Side-chain changes in a minibinder against a Panicoideae knottin

The starting design was a 94-residue minibinder that sat against its target mainly through two helices and the loop between them. The target was a knottin scorpion toxin-like domain-containing protein from Panicoideae, possibly just one domain of it.

Target sequence: MQIVICHLLATKYILRNLSSSMDARYVALCFFLVLLLHGNPTLAETCRQFVKVHPFCFKAYCNANCFIQGKYTDGSYVKGYRCEGNIFQSVCVCLLCKH

Starting binder: FEVTYKGNKLVIRLKIKNGKDGATIDLVIEYDKKTGKAKLTITDPSKGKTKTVELSLKEAMLLHNATQLLADHPEVDEDDLEKLIDELIEEAKQ

The predicted pose of the binder on its target:
Amino acid sequence: MQIVICHLLATKYILRNLSSSMDARYVALCFFLVLLLHGNPTLAETCRQFVKVHPFCFKAYCNANCFIQGKYTDGSYVKGYRCEGNIFQSVCVCLLCKH
Amino acid sequence: FEVTYKGNKLVIRLKIKNGKDGATIDLVIEYDKKTGKAKLTITDPSKGKTKTVELSLKEAMLLHNATQLLADHPEVDEDDLEKLIDELIEEAKQ
């Protein structure tokens, strides 16, 4: 909510008046605060863990299961994957992230 | 896909349907925990033919993984599936 308000205010002040030093400082501060609070939007990601139990957890097989689960459920990409357990009773653990 | 434990042996049975013929092909992987050897048996019941191939454990497990991937995920795009199978093949070489 505050981000939307800051963007609306910045847009209005830019369109109406740039000569007022107090108004310009308020708009710049609001825009700067939005950038600081959220940083680069391309750095923001949401991650979830997916676990699949299957035998014979090889790296390529685990990656394949992670990729399918991420892409074909919600468009997530595979940030990481690992196999745990012994080869006959193994678990593939996926870290699935999206922007 | 069925997994059965019988003493020191692990038996994995897969049924693969041939999409064009509707035929079912049975794949049976037998792994002996004591010897570390695996045996792949391929049966085409429509033709009554059976072939047995001795594989390393790694080869048998990767073949099982590739077969299971195809069977479990019909929704996956063919280009994605080919890439994933290629990665499995590369791991089998090393």
């Amino acid at each position: 909510m505050q981000i939307v308000i800051c963007h609306l205010l910045a847009t209005k002040y830019i369109l109406r008046n740039l000569s007022s030093s107090m108004d310009a400082r308020y708009v710049a501060l609001c825009f700067f605060l939005v950038l600081l609070l959220h940083g680069n939007p391309t750095l923001a990601e949401t991650c979830r863990q997916f676990v699949k139990v299957h035998p014979f957890c090889f790296k390529a097989y685990c990656n394949a299961n992670c990729f399918i689960q991420g892409k074909y459920t919600d468009g997530s990409y595979v940030k990481g994957y690992r196999c745990e357990g012994n080869i006959f009773q193994s678990v593939c653990v996926c870290l699935l992230c999206k922007h | 896909f069925e997994v059965t434990y019988k003493g020191n042996k692990l038996v994995i049975r897969l049924k693969i349907k041939n999409g064009k013929d509707g035929a079912t092909i049975d794949l049976v992987i037998e792994y002996d925990k004591k010897t570390g050897k695996a045996k792949l048996t391929i049966t085409d019941p429509s033709k009554g033919k059976t072939k047995t191939v001795e594989l390393s454990l790694k080869e048998a497990m990767l073949l099982h993984n590739a077969t299971q991937l195809l069977a479990d995920h019909p929704e996956v795009d063919e280009d994605d599936l080919e890439k994933l199978i290629d990665e499995l093949i590369e791991e089998a070489k090393q």

The binder's first helix lay across the target's loop residues F56, F58, I87 and F88 and reached its helical Y61, A64 and I68. The connecting loop and second helix covered the target's helical face from K59 to Y72. All structures and binding effects here were predicted by a model, and none was measured at the bench.

The first variant, D77->T in the connecting loop, was less likely to bind than the start, by the model. D77 had hydrogen-bonded to target Y72 through its backbone, and the variant could not be placed reliably. Branched threonine may have disfavored the loop shape behind that bond.

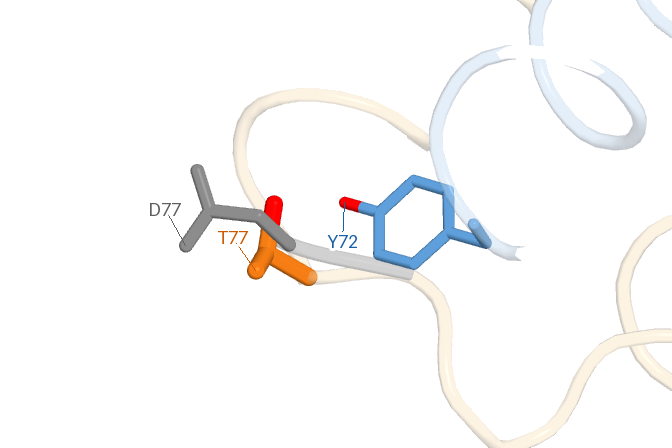
D77->T beside target Y72, with the old side chain gray, the new one orange and target residues blue. Throughout, dashed lines are the polar contacts of just the one model drawn; the description keeps to bonds found in a majority of the models.

With E91->K in the second helix, the modelled interface deteriorated. Glutamate had rested against target F58, K59 and A60 and hydrogen-bonded to the backbone of the latter two. Lysine, which gave no dependable pose, cannot accept such bonds and may also have been repelled by target K59.

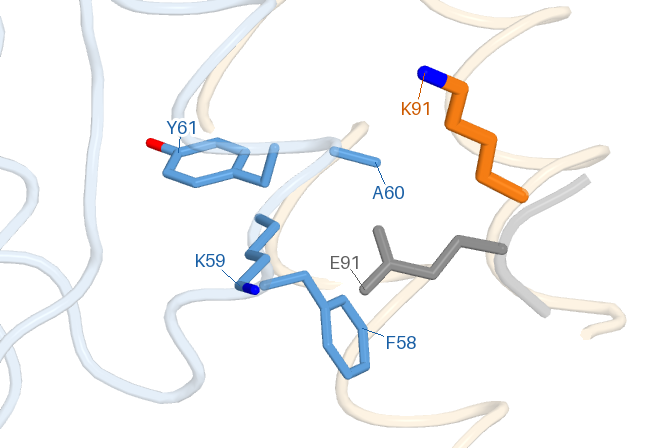
E91->K with target F58, K59, A60 and Y61.

E91->N also made binding less likely, by the model, and left the placement uncertain. Asparagine can accept hydrogen bonds but is shorter and neutral, so engaging the backbone of target K59 and A60 probably took glutamate's reach, its charge or both.

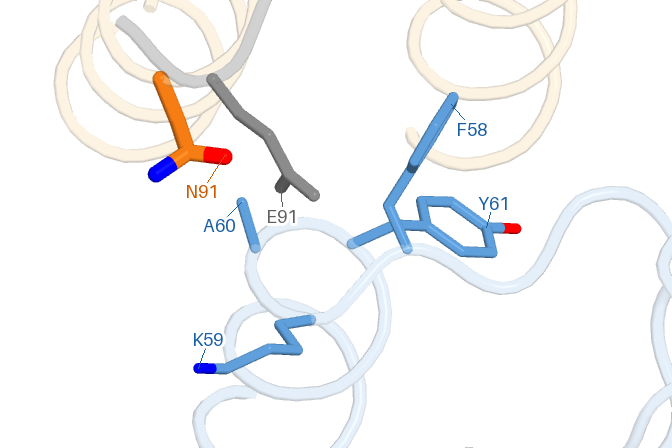
E91->N with target F58, K59, A60 and Y61.

One turn earlier, E87->V caused the modelled interface to deteriorate. E87 had only grazed target A60 and N63, which hardly explains why no convincing complex emerged. Valine's poor fit in helices may have contributed.

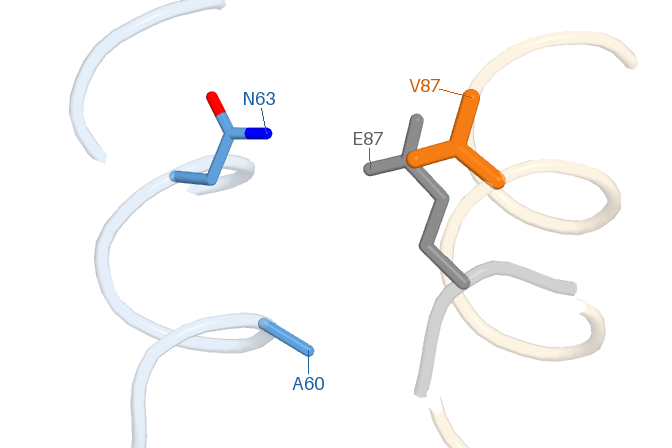
E87->V near target A60 and N63.

L62->G in the first helix improved the modelled interface, and this variant replaced the start as the incumbent. Leucine had leaned on target F58, whereas glycine scarcely reached it. Losing a contact does not itself explain a gain, though the extra room may have let that ring settle better.

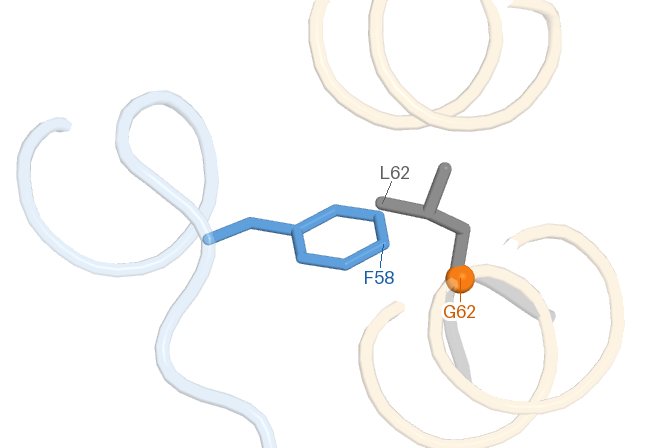
L62->G beside target F58.

Next door, M61->Y was far less likely to bind than the new incumbent, by the model. Methionine had nestled among target F56, F58 and I87, while tyrosine yielded no trustworthy pose. A flexible chain presumably suited this hydrophobic cluster better than a rigid ring with a polar tip.

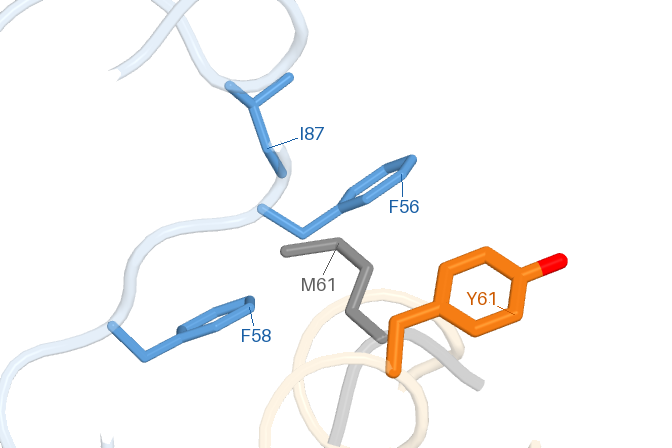
M61->Y with target F56, F58 and I87.

The mutation L69->F, further along the first helix, made the modelled interface deteriorate sharply. Leucine had fitted against target Y61, A64 and I68. The variant's position was unresolved, but phenylalanine is hydrophobic too, so size or shape was the likely problem.

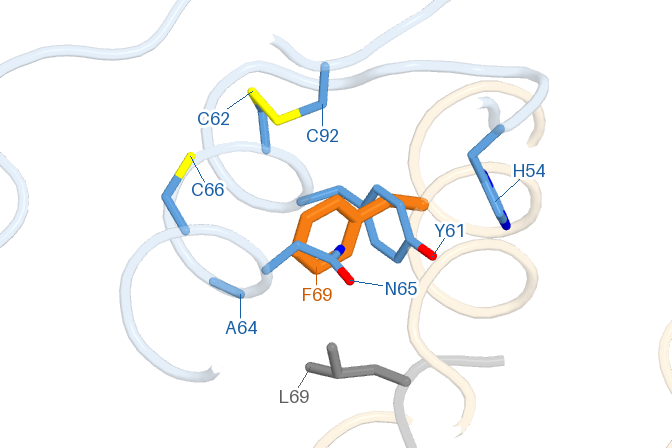
L69->F laid onto the earlier pose, with nearby target residues including Y61, A64 and N65.

V76->L in the connecting loop made binding much less likely, by the model. Valine had touched target I68 and Y72, and with leucine no clear arrangement emerged. There may have been too little space for even one more carbon.

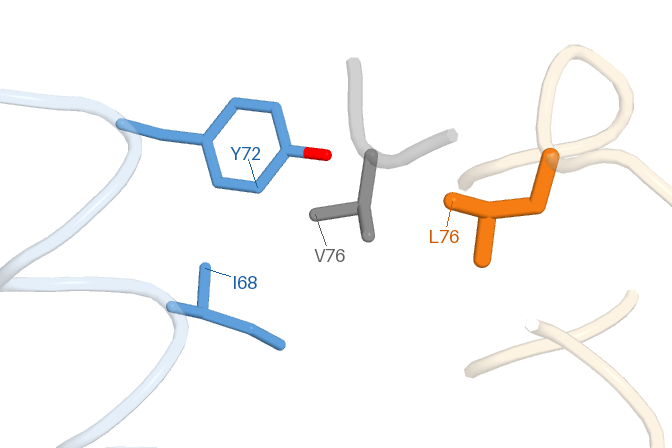
V76->L superimposed on the earlier pose, beside target I68 and Y72.

With D80->E in the second helix, the modelled interface deteriorated badly. Aspartate had lain against target F67, formed a salt bridge with K71 and hydrogen-bonded to Y72. Glutamate kept the charge yet could not be placed with confidence, suggesting that this network depended on side-chain length.

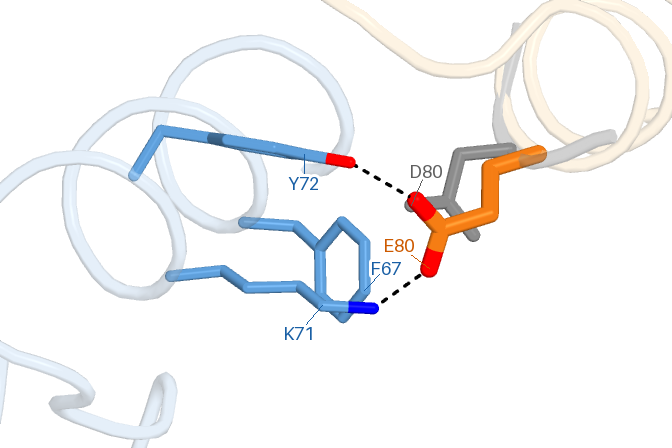
D80->E with target F67, K71 and Y72.

D80->L was likewise far less likely to bind, by the model, and had no reliable pose. Leucine resembles aspartate in shape but offers no polar partner to target K71 or Y72. Together, the two variants implied a need for both a short chain and a carboxylate.

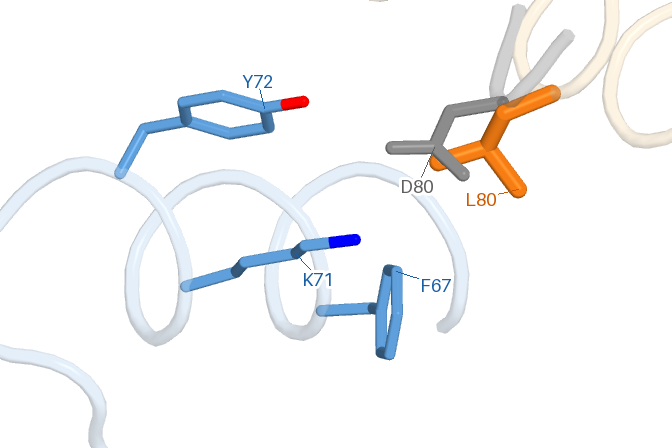
D80->L with target F67, K71 and Y72.

At the binder's N terminus, F1->M improved the modelled interface and joined L62->G in the incumbent. Phenylalanine had made no consistent target contact, whereas methionine met target P55. Its flexibility probably let it reach a nonpolar surface that the ring had missed.

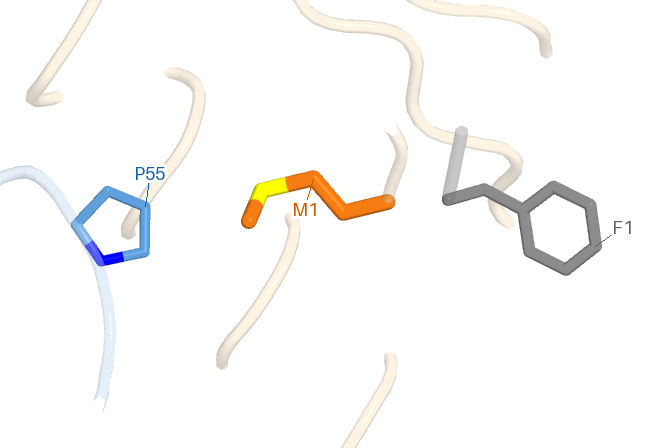
F1->M beside target P55.

E91->K, tried again on this incumbent, was far less likely to bind, by the model. Glutamate had still touched target F58 and held the backbone of K59 and A60, and lysine again left the pose in doubt. The carried mutations apparently could not replace that anchor.

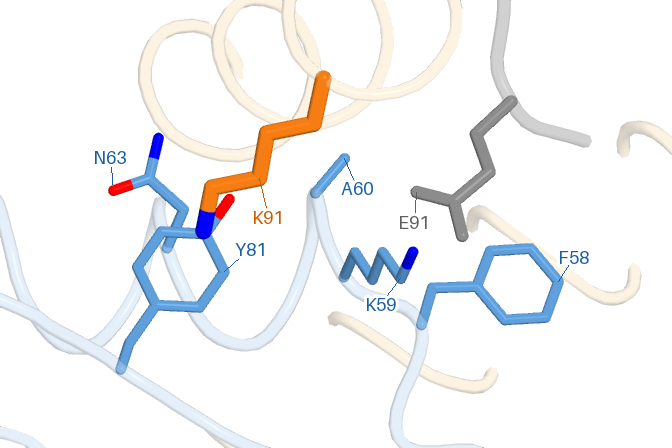
E91->K laid onto the earlier pose, with target F58, K59, A60, N63 and Y81.

L69->E in the first helix brought a steep deterioration of the modelled interface. Leucine's fit against target Y61, A64 and I68 gave way to an uncertain placement, plausibly because burying a charge there was costly. Alongside the phenylalanine result, this pointed to a nonpolar side chain of moderate size.

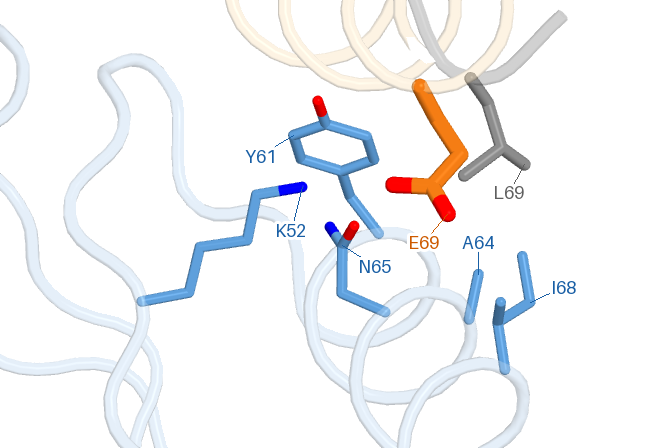
L69->E laid onto the earlier pose, with target K52, Y61, A64, N65 and I68.

Early in the same helix, E59->D made binding much less likely, by the model. The variant had no credible pose, although binder E59 had made no lasting target contact. The contacts do not explain this, and aspartate's weaker helix preference is only a guess at the cause.

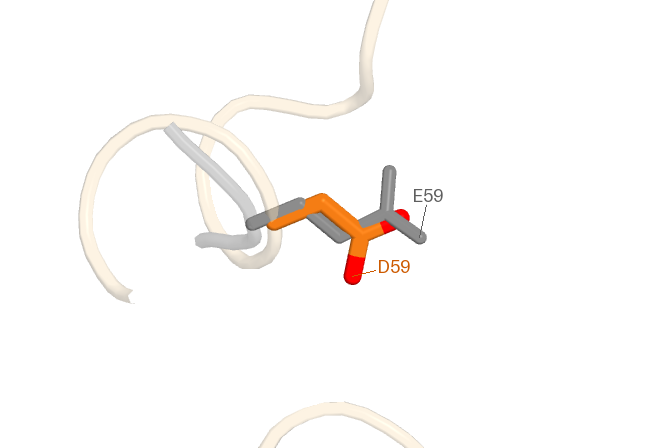
E59->D laid onto the earlier pose, with no target residue near enough to draw.

With Y5->S in the first strand, the modelled interface improved greatly, and the mutation was carried forward. Tyrosine had merely brushed target F88, and serine made no regular contact. Elsewhere, binder M1 gained target F56 and F88, and binder V3 gained F88, while binder L10 lost F88 and I12 lost F56. Removing the bulky ring seemingly let the N terminus close around these target aromatics.

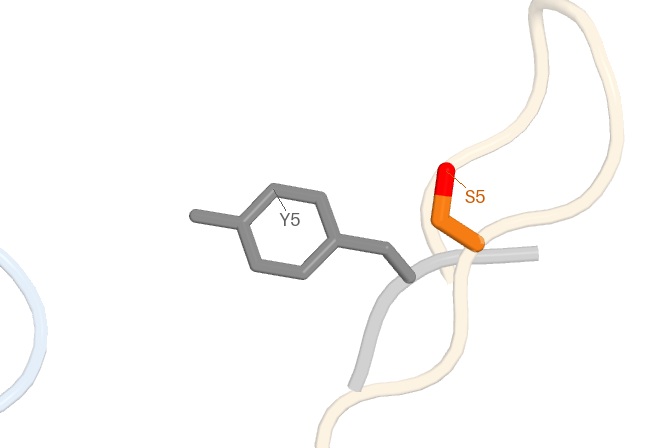
Y5->S with the old binder laid onto the new pose and no target residue within drawing range.

M1->V at the N terminus was far less likely to bind than that incumbent, by the model. Methionine had spanned target P55, F56 and F88, but valine held none of them. The pose shifted, with binder V3 and I12 losing target F88 and binder L14 losing F56. Since phenylalanine had also done worse here, a long, flexible chain seemed to matter more than hydrophobicity alone.

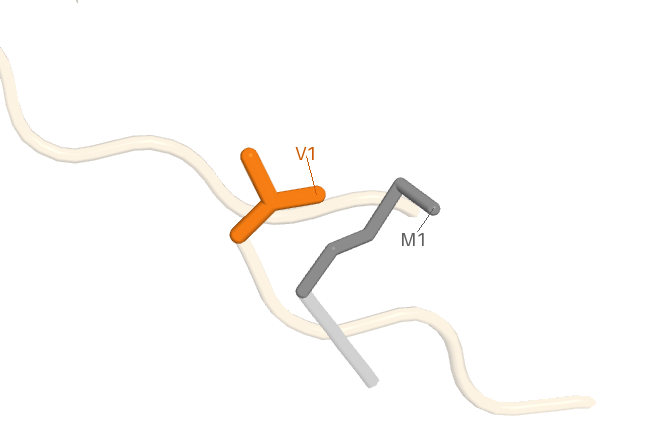
M1->V with the old binder laid onto the new pose and no target residue close enough to show.

N65->A in the first helix made the modelled interface deteriorate severely. Asparagine had hydrogen-bonded to the backbone of target F56 and touched Y61. Alanine kept Y61 and added F58, but lost the bond. Binder M1 also lost target F56 and F88, and binder V3 lost F88, while binder L10 picked up F88 and binder I12 and Y31 picked up F56. The hydrogen bond had probably kept the target loop in register.

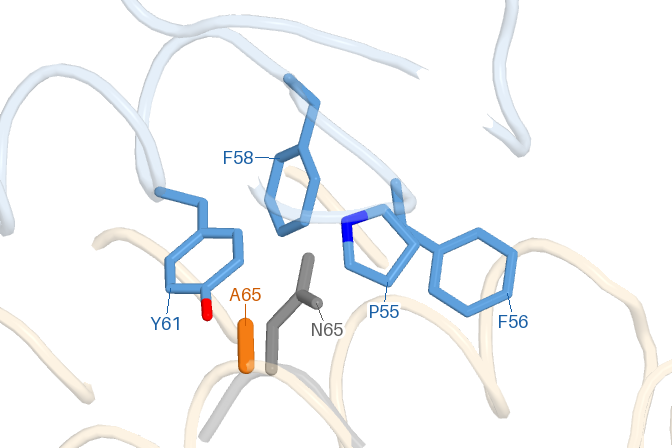
N65->A with target P55, F56, F58 and Y61.

The best design overall combined F1->M, Y5->S and L62->G. Its interface was confidently predicted, and it was far more likely to bind than the start, by the model.

Final binder: MEVTSKGNKLVIRLKIKNGKDGATIDLVIEYDKKTGKAKLTITDPSKGKTKTVELSLKEAMGLHNATQLLADHPEVDEDDLEKLIDELIEEAKQ

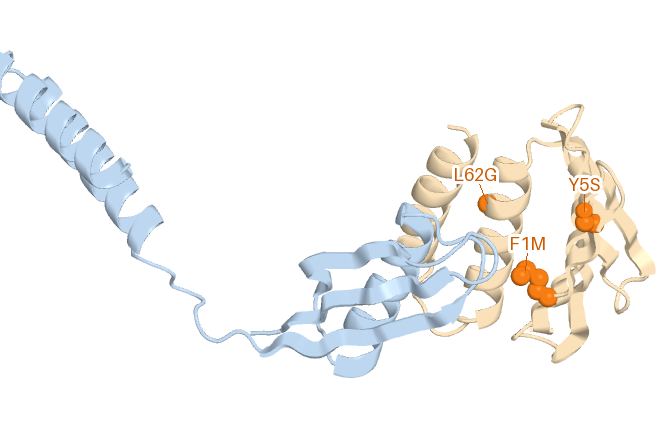
The final complex, with the target pale blue, the binder pale orange and side chains that differ from the start as orange spheres.

Around the target's P55, F56, F58, I87 and F88, the predictions favored flexible methionines at binder positions 1 and 61, small residues at 5 and 62, and asparagine at 65 to bond to the loop backbone. Against the target's helical face, they favored closely sized hydrophobic residues, binder L69 and V76, and two specific acids: a short D80 for target K71 and Y72, and a longer E91 for the backbone of target K59 and A60. The final model also had binder L84 against that face and a salt bridge from binder D72 to target K52, though neither position was varied.

The predictions disfavored the aromatic rings tried at binder positions 61 and 69, a charge at 69, added length at 76 or 80, valine at 1, and loss of the original polar groups at 65, 80 and 91. They also favored keeping binder E59, D77 and E87, so even side chains with little apparent role at the interface were not free to change.